A binder for this site on a DUF551 domain-containing protein from Pseudomonadota faces a mixed chemical problem. Acidic and basic side chains lie among aromatic rings and exposed strand backbone, and each polar group that gets covered needs a partner to replace the water it loses. All structures and binding outcomes here come from computation, not measurement.

Target sequence: MNSWQPIATAPKDGTEILLFRSACVLDGEAVASRVTSGAWIEWQKTASEYHGTTGEYLGTSVQDEGASWMSWDGGFRYDAPPTHWMPLPDGPAQPPAMTGRESPE

Starting antibody Fv: VH: QVQLQESGPGLVEPSGTLSLTCAVSGGSTIDDFWWTWVRQTPGTGLEWIGEINDKGSTSYNPSLKSRVTISVDKSKNQFSLKLSSVIAADTAAYYCAREVMPFSLFDYWGQGTLVTVSS VL: DIQMTQSPSSLSASVGDRVSITCRASQNIGIYLNWYQQKPGKAPKLLINAASNLQSGVPSRVSGSGSGTDFTLTISSLQSEDFATYYCQQTYIDPFTFGQGTKVEIK

Predicted complex (target, then binder):
């Protein structure tokens, strides 16, 4: 039986899981609790580098980086992270493949 | 509710310095976000100027980089823009905005302030 | 810099119409694209983040799709409050460039 567990025990390896955040105050406004699916994702913010004298484009560098719980609907704020998780449930049971051995009954 | 408000002189003489401040209020602090300046003219449209995070790390549009300084004052919950050596083409509406990582979510904007460069 | 090209530059439509606005990036930007609505005298209002993530308070008739270089903003049944100018913005790499805008006008 799957049940909600504290987020501290969640896998941080990119496995997709269900995520729950309790109701909270965000940016001075009350927000309802939230359930969605997501994973722990490492992210980087990159910036363009240019030669100080010639202006030549030199490539990119990492300007900021971190990790966060990410969901299909955008991600969780640093100050309003998910509080619980559980494994994705299995889908509904599928009928067995018809192999000629099964009775229609 | 989070509010951003630009302030500063609306008229700047050519070759002078454009100086704006964005005050942040209503449930947000400078911490944990990136803070952005954008300007808009009918001729050039919307143009990203640059941004700063709460630790003072900056990124500037290369077209403006030699003239732009963005800074943060955490004690006043404000960040600012200075654009030096201004010309007529710098006449624009200037907006400040909050940027939330990781996907650069620009969720709150100031109402904008018009700055005119004219003698 | 990544050039963002919107199409069309303007369109006329009636309440109840389905409208679509396209945005093309000059290189692959993944899903790093925002859509904004702007009315005269107002700041841009964020509608869509990361190509498809609808912002809180934005009506469900508004949607975004696409990845890579081609992106679409769709309003499924245009309402009177939707007459505005719409902008896309790439957030893949600085400078974070905007499209030139699409003005949606009544009739």
């Amino acid at each position: 039986m799957n049940s909600w567990q504290p987020i501290a025990t969640a896998p941080k390896d990119g496995t997709e899981i269900l995520l729950f955040r309790s109701a909270c105050v965000l940016d001075g406004e009350a927000v309802a609790s939230r359930v969605t699916s997501g994973a722990w994702i490492e992210w980087q913010k990159t910036a363009s580098e240019y030669h100080g004298t010639t202006g030549e484009y030199l490539g990119t560098s990492v300007q900021d980086e971190g990790a966060s719980w990410m969901s299909w609907d955008g991600g969780f704020r640093y100050d309003a992270p998910p509080t619980h998780w559980m494994p994705l449930p299995d889908g509904p049971a599928q009928p067995p493949a018809m192999t000629g051995r099964e009775s229609p009954e | 509710q989070v509010q951003l408000q630009e302030s500063g002189p609306g008229l700047v003489e050519p070759s002078g310095t454009l100086s704006l401040t964005c005050a942040v209020s209503g449930g947000s602090t400078i911490d944990d976000f990136w803070w952005t300046w954008v300007r808009q003219t009918p001729g050039t449209g919307l143009e990203w100027i640059g941004e700063i995070n709460d630790k003072g790390s900056t990124s500037y549009n290369p077209s403006l980089k030699s003239r732009v300084t963005i800074s943060v004052d955490k004690s006043k919950n404000q960040f600012s823009l200075k654009l030096s050596s201004v010309i007529a083409a710098d006449t624009a509406a200037y907006y400040c905005a909050r940027e939330v990582m990781p996907f650069s979510l620009f969720d709150y904007w100031g109402q904008g302030t018009l700055v005119t460069v004219s003698s | 810099d990544i050039q963002m090209t919107q199409s069309p530059s303007s369109l006329s439509a009636s309440v109840g119409d389905r409208v679509s606005i396209t945005c093309r990036a000059s290189q692959n930007i993944g899903i790093y694209l925002n859509w904004y609505q702007q009315k005269p005298g107002k700041a841009p209002k964020l509608l869509i983040n990361a190509a498809s993530n609808l912002q809180s308070g934005v009506p469900s008739r508004v949607s975004g799709s696409g990845s890579g270089t081609d992106f679409t903003l769709t309003i499924s049944s245009l309402q009177s409050e939707d007459f505005a100018t719409y902008y896309c913005q790439q957030t893949y790499i600085d400078p974070f460039t905007f499209g030139q805008g699409t003005k949606v006008e009544i009739k």

Binder residues carry HC (heavy chain) or LC (light chain) and are numbered sequentially along each chain; residues without a prefix are the target's. Each step edits the reference, the best design so far.

Would HC G26R/D107E be expected to raise or lower binding relative to the reference?

Result: Neither, most likely. In CDR-H3, HC E107 reaches a salt bridge with R77 but remains near the like charge of D27, while HC R26 finds no steady partner. HC R98 loses its bridge to D27, so gains and losses may cancel. The edits are dropped.

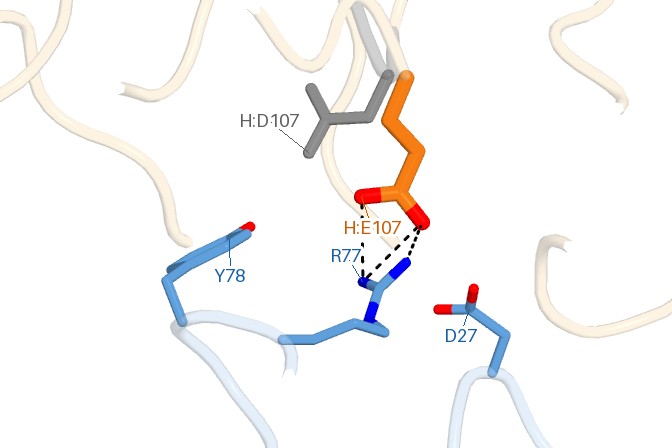
HC D107E near D27, R77 and Y78, with the old binder laid onto the new pose (old side chain gray, new orange, target blue). Dashes in these pictures mark polar contacts in a single prediction; the text follows the consensus of the predictions, so the two can differ.

Does HC E51A/N53H/M101L weaken the modelled interaction?

Result: No, the predicted interaction is essentially unaffected. HC A51 gives up a salt bridge to K45, and HC H53 loses a faint contact with D64. HC L101 keeps methionine's packing against W43 and K45 and adds D64, perhaps compensating. The reference stands.

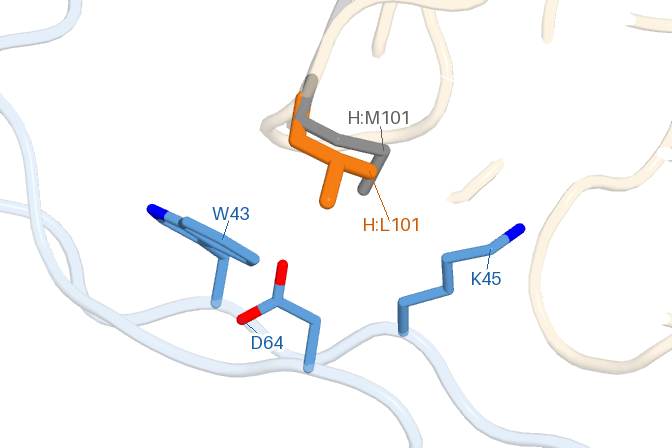
HC M101L beside W43, K45 and D64.

Is complex formation favoured or disfavoured by HC D32Y/P102H?

Result: Strongly disfavoured, by prediction. In the reference, HC D32 rests against Y78 and HC P102 against W43 and M70. The variant cannot be placed reliably. Histidine may fit proline's nonpolar patch poorly, but either edit could be responsible.

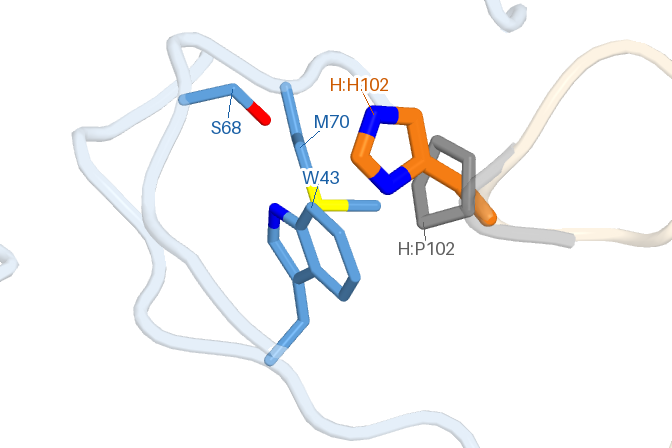
HC P102H with W43, S68 and M70.

Does computed binding rise after HC S59R?

Result: No, predicted binding falls sharply. This CDR-H2 serine only grazes A47 and Q63, and the variant has no dependable bound structure. A long, charged arginine may be hard to accommodate there.

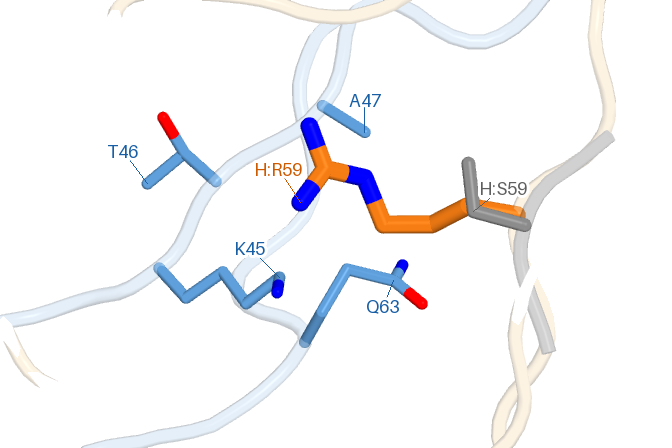
HC S59R near K45, A47 and Q63.

Is HC W34V/S59N predicted to raise or lower binding?

Result: Lower it greatly, most likely. HC W34 in CDR-H1 lies against K45, Q63 and D64 and hydrogen-bonds to D64. Valine offers neither that surface nor that donor, a plausible cause, although the variant's placement is uncertain and HC S59 changes too.

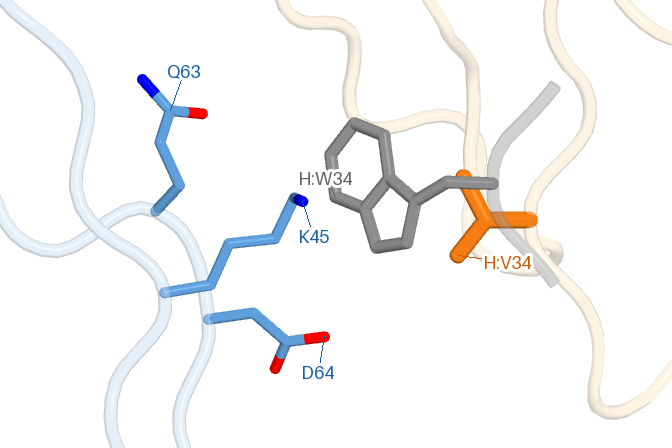
HC W34V with K45, Q63 and D64.

Does HC V100I with LC I93L weaken the predicted interaction?

Result: No, it is computed to stay about the same. The larger HC I100 settles against R77, which valine only brushes, while LC L93 loosens isoleucine's packing with T46 and A47. This looks like an even trade, and neither edit is kept.

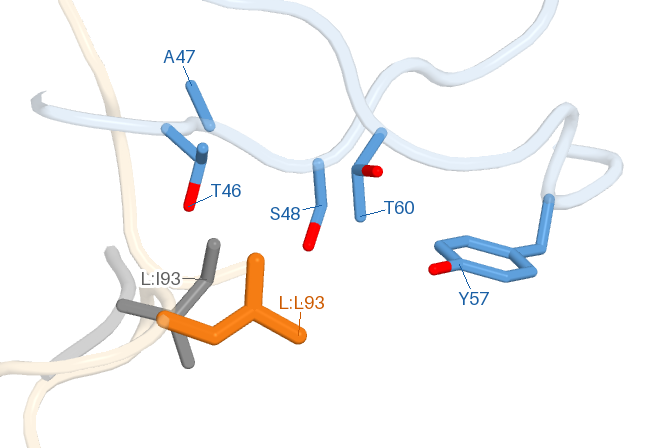
LC I93L near T46, A47 and S48.

Does HC F33E favour or disfavour the complex?

Result: It is predicted to disfavour it. The ring of HC F33 lies against R77. Glutamate might seem a natural partner for arginine, but no reliable pose emerges, suggesting that nonpolar bulk matters more here than opposite charge.

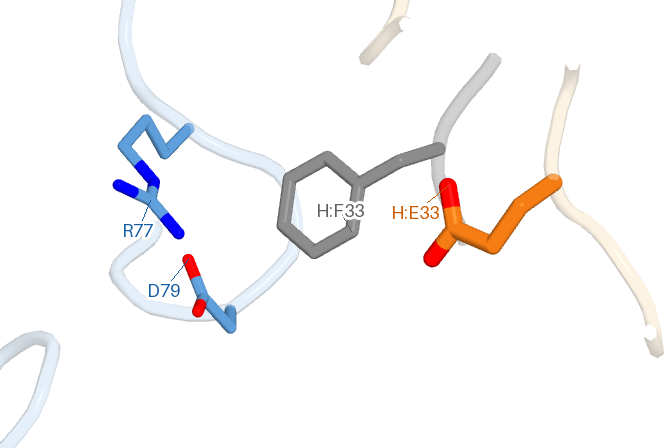
HC F33E beside R77 and D79.

Is binding expected to rise with HC F33I?

Result: No, modelled binding stays flat. Isoleucine loses the R77 contact, and hydrogen bonds to Q63 and D64 disappear elsewhere, but HC I30 meets D79 and HC Q1 bonds to the backbone of D27. Another hydrophobic residue thus seems tolerable, though the reference keeps phenylalanine.

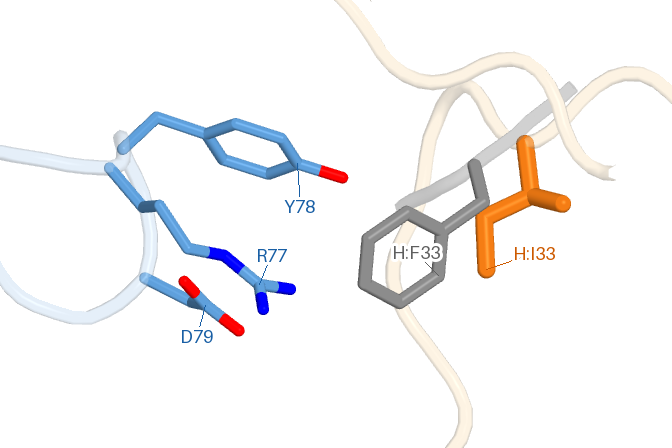
HC F33I with R77, Y78 and D79.

Would HC G26A/G27P/S57A be expected to raise or lower binding?

Result: Neither; it would likely be unchanged. HC P27 sits more fully against D27 and G28 than glycine does, while both alanines lose marginal contacts. These exchanges appear minor and are not carried forward.

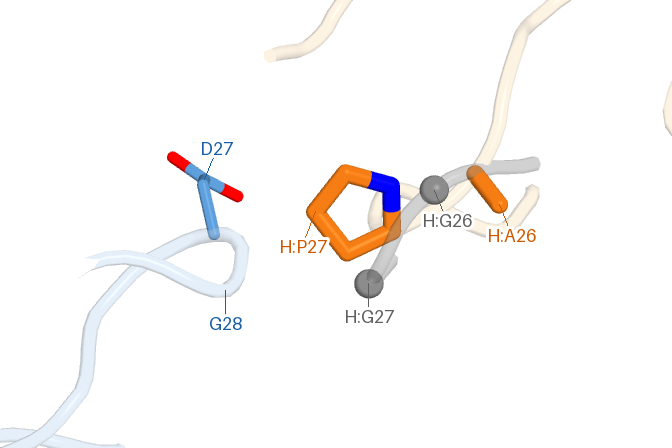
HC G26A/G27P beside D27 and G28.

Does HC M101E/L105Y weaken the modelled interaction?

Result: No, the predicted interaction tightens, and this becomes the reference. HC E101 still lies against W43 and turns methionine's packing with K45 into a salt bridge. HC Y105 skims R77, whereas leucine has no steady contact. Hydrogen bonds also appear from HC S104 to K45 and from LC N53 to the G74 backbone. Charge pairing is an attractive explanation, but neither edit is tested alone.

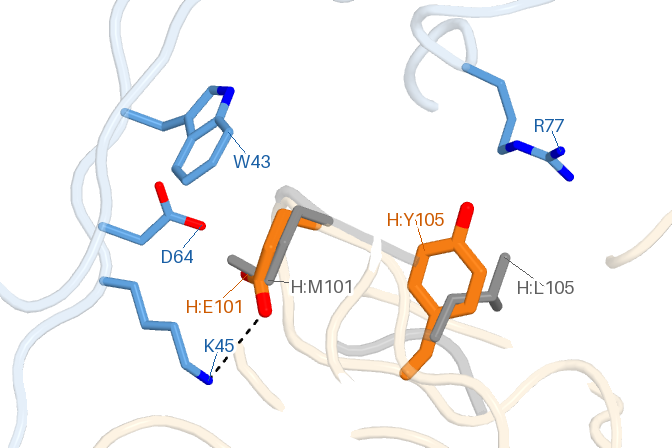
HC M101E/L105Y with W43, K45, D64 and R77.

Is complex formation favoured or disfavoured by LC D94A?

Result: Favoured, by prediction, and the edit joins the reference. In CDR-L3, LC D94 hydrogen-bonds to S48 through its side chain. LC A94 stays against A47 and instead pairs its own backbone with those of T46 and S48. A small, neutral residue probably lets the loop meet the strand directly, outweighing a lost bond between HC T58 and Q63.

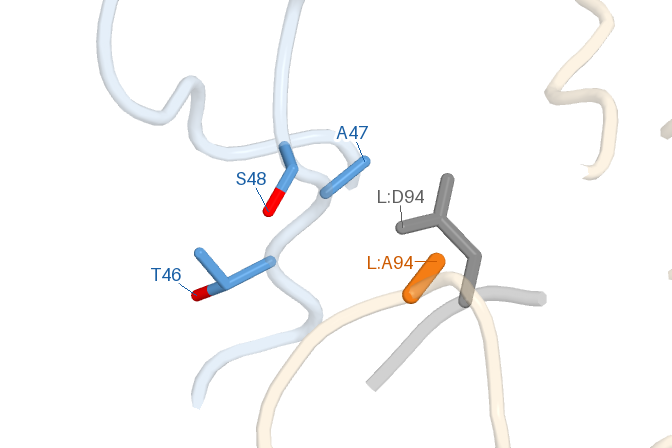
LC D94A alongside T46, A47 and S48.

Does predicted binding rise after HC R98D?

Result: No, computed binding drops steeply. HC R98 forms a salt bridge with D27, despite lying near R77. Aspartate holds neither, and HC F33 loses its packing with R77. The short acid probably cannot reach R77 and is repelled by D27.

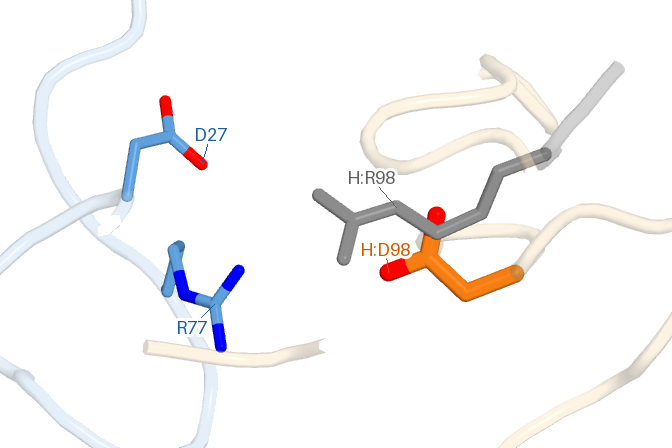
HC R98D with D27 and R77.

Would HC Y105L with LC I93N/A94D be expected to raise or lower binding?

Result: Lower it substantially, most likely. Restoring HC L105 removes a light touch on R77, and restoring LC D94 undoes the backbone pairing. LC N93 swaps isoleucine's broad packing for hydrogen bonds to T46 and S48, while HC F33 and HC S104 lose contacts. The causes cannot be separated, but polar side chains seem a poor substitute along this strand.

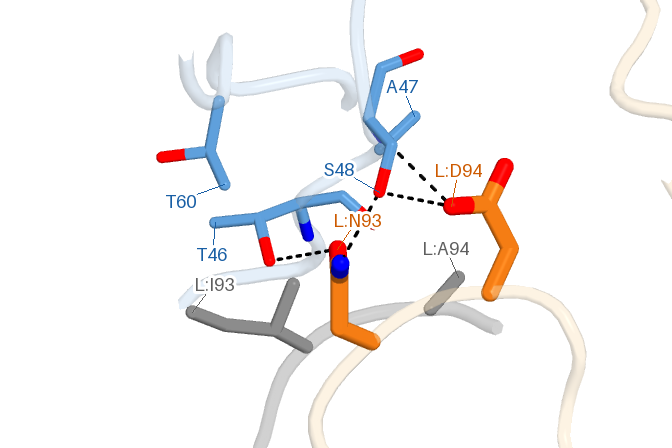
LC I93N/A94D near T46, A47, S48 and T60.

Is the computed interaction weakened by HC E99D/P102I with LC Y92T?

Result: Yes, severely, in the prediction. The edits alter a salt-bridge partner of K45, the proline against W43 and M70, and a tyrosine grazing T46. Without a trustworthy pose the cause stays open, though replacing HC P102 again accompanies a large loss.

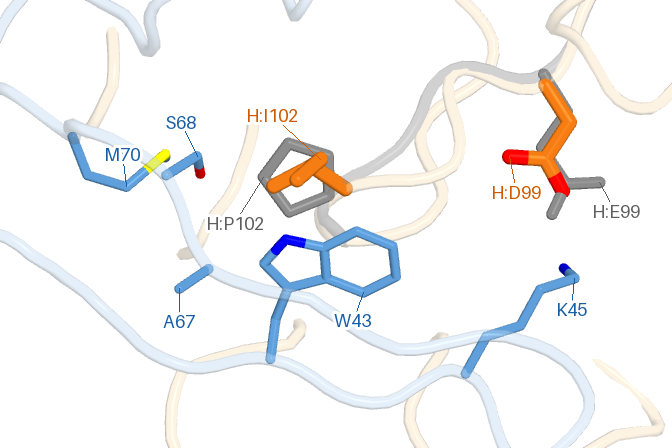
HC E99D/P102I, laid onto the earlier design's pose, near W43, K45 and M70.

Does HC G27E favour or disfavour complex formation?

Result: Neither, as modelled. Glutamate makes fuller contact with D27 and G28 than glycine, and HC F103 gains G74. Placing an acid beside D27 may offset the added packing. The reference stands.

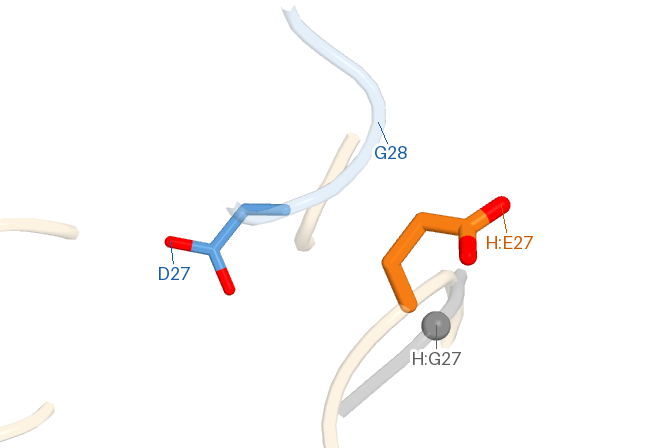
HC G27E beside D27 and G28, with the old binder laid onto the new pose.

Does modelled binding increase after HC E99D/Y108I with LC N53Q?

Result: No, it is predicted to fall. HC D99 retains the K45 bridge, and LC Q53 shifts hydrogen bonding from the backbone of S71 to those of W72 and G74. HC I108 loses a slight contact with D27, and HC W34 leaves Q63. These changes single out no cause.

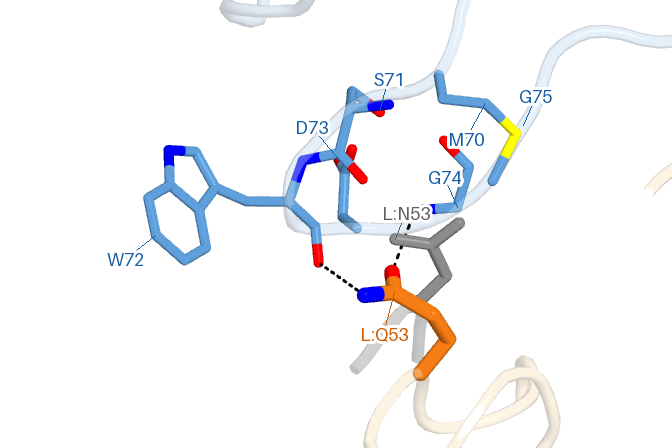
LC N53Q near S71, W72 and G74.

Is HC F33W with LC Y32F predicted to raise or lower binding?

Result: Probably neither. HC W33 keeps the R77 packing and extends to D79, but LC F32 lacks the hydroxyl that bonds to the Q44 backbone. The effects may balance, and both edits are set aside.

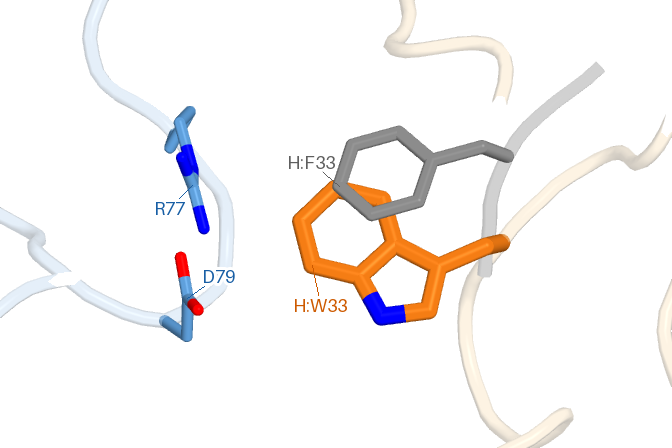
HC F33W with R77 and D79.

Does HC D32G/S57K with LC N53L weaken the predicted interaction?

Result: No, the modelled interaction tightens, and all three edits are kept. Unlike serine, HC K57 reaches Q63, lying against it and bonding to its backbone. HC G32 brushes Y78, where aspartate has no steady contact in the reference, and its flexibility may permit the new bond from the HC D31 backbone to Y78. LC L53 gives up a bond to S71 and only skims W72 and G74. The credit belongs to the set.

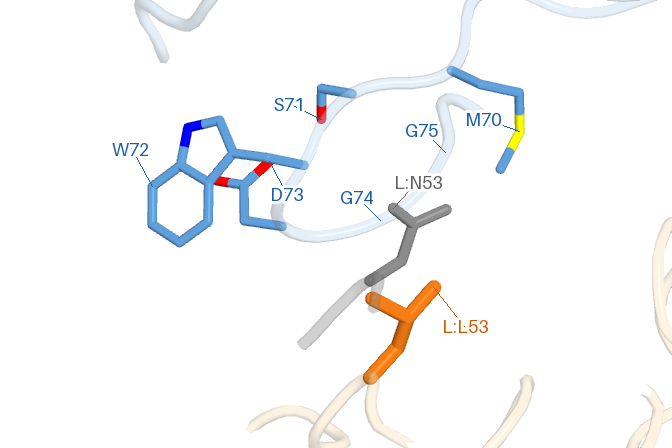
LC N53L near S71, W72 and G74.

The best design combines HC D32G/S57K/M101E/L105Y with LC N53L/D94A. It is predicted to bind far better than the start, with moderate confidence in its modelled interface.

Final sequence: VH: QVQLQESGPGLVEPSGTLSLTCAVSGGSTIDGFWWTWVRQTPGTGLEWIGEINDKGKTSYNPSLKSRVTISVDKSKNQFSLKLSSVIAADTAAYYCAREVEPFSYFDYWGQGTLVTVSS VL: DIQMTQSPSSLSASVGDRVSITCRASQNIGIYLNWYQQKPGKAPKLLINAASLLQSGVPSRVSGSGSGTDFTLTISSLQSEDFATYYCQQTYIAPFTFGQGTKVEIK

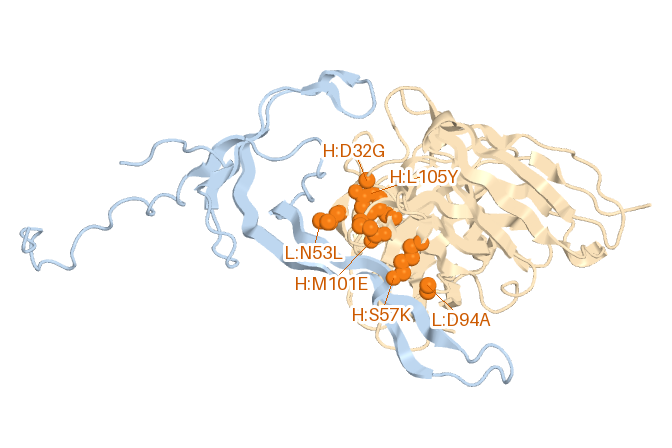
The final complex, with the target pale blue, the binder pale orange and side chains that differ from the start as orange spheres.

The predictions favour a binder that surrounds K45 with glutamates at HC 51, 99 and 101, although the first can be lost alongside other edits. They also favour arginine at HC 98 facing D27, tryptophan at HC 34 against Q63 and D64, and proline at HC 102 against W43 and M70, the last two judged only from combined edits. HC 33 appears to need a hydrophobic side chain. Along the strand from T46 to S48, the preference is for a nonpolar residue at LC 93 and alanine at LC 94 to allow backbone pairing. Glycine at HC 32 and lysine at HC 57 belong to a favourable combination.

The predictions argue against acids at HC 33 or HC 98, arginine at HC 59, and polar side chains at LC 93 and LC 94 in place of packing and backbone hydrogen bonds.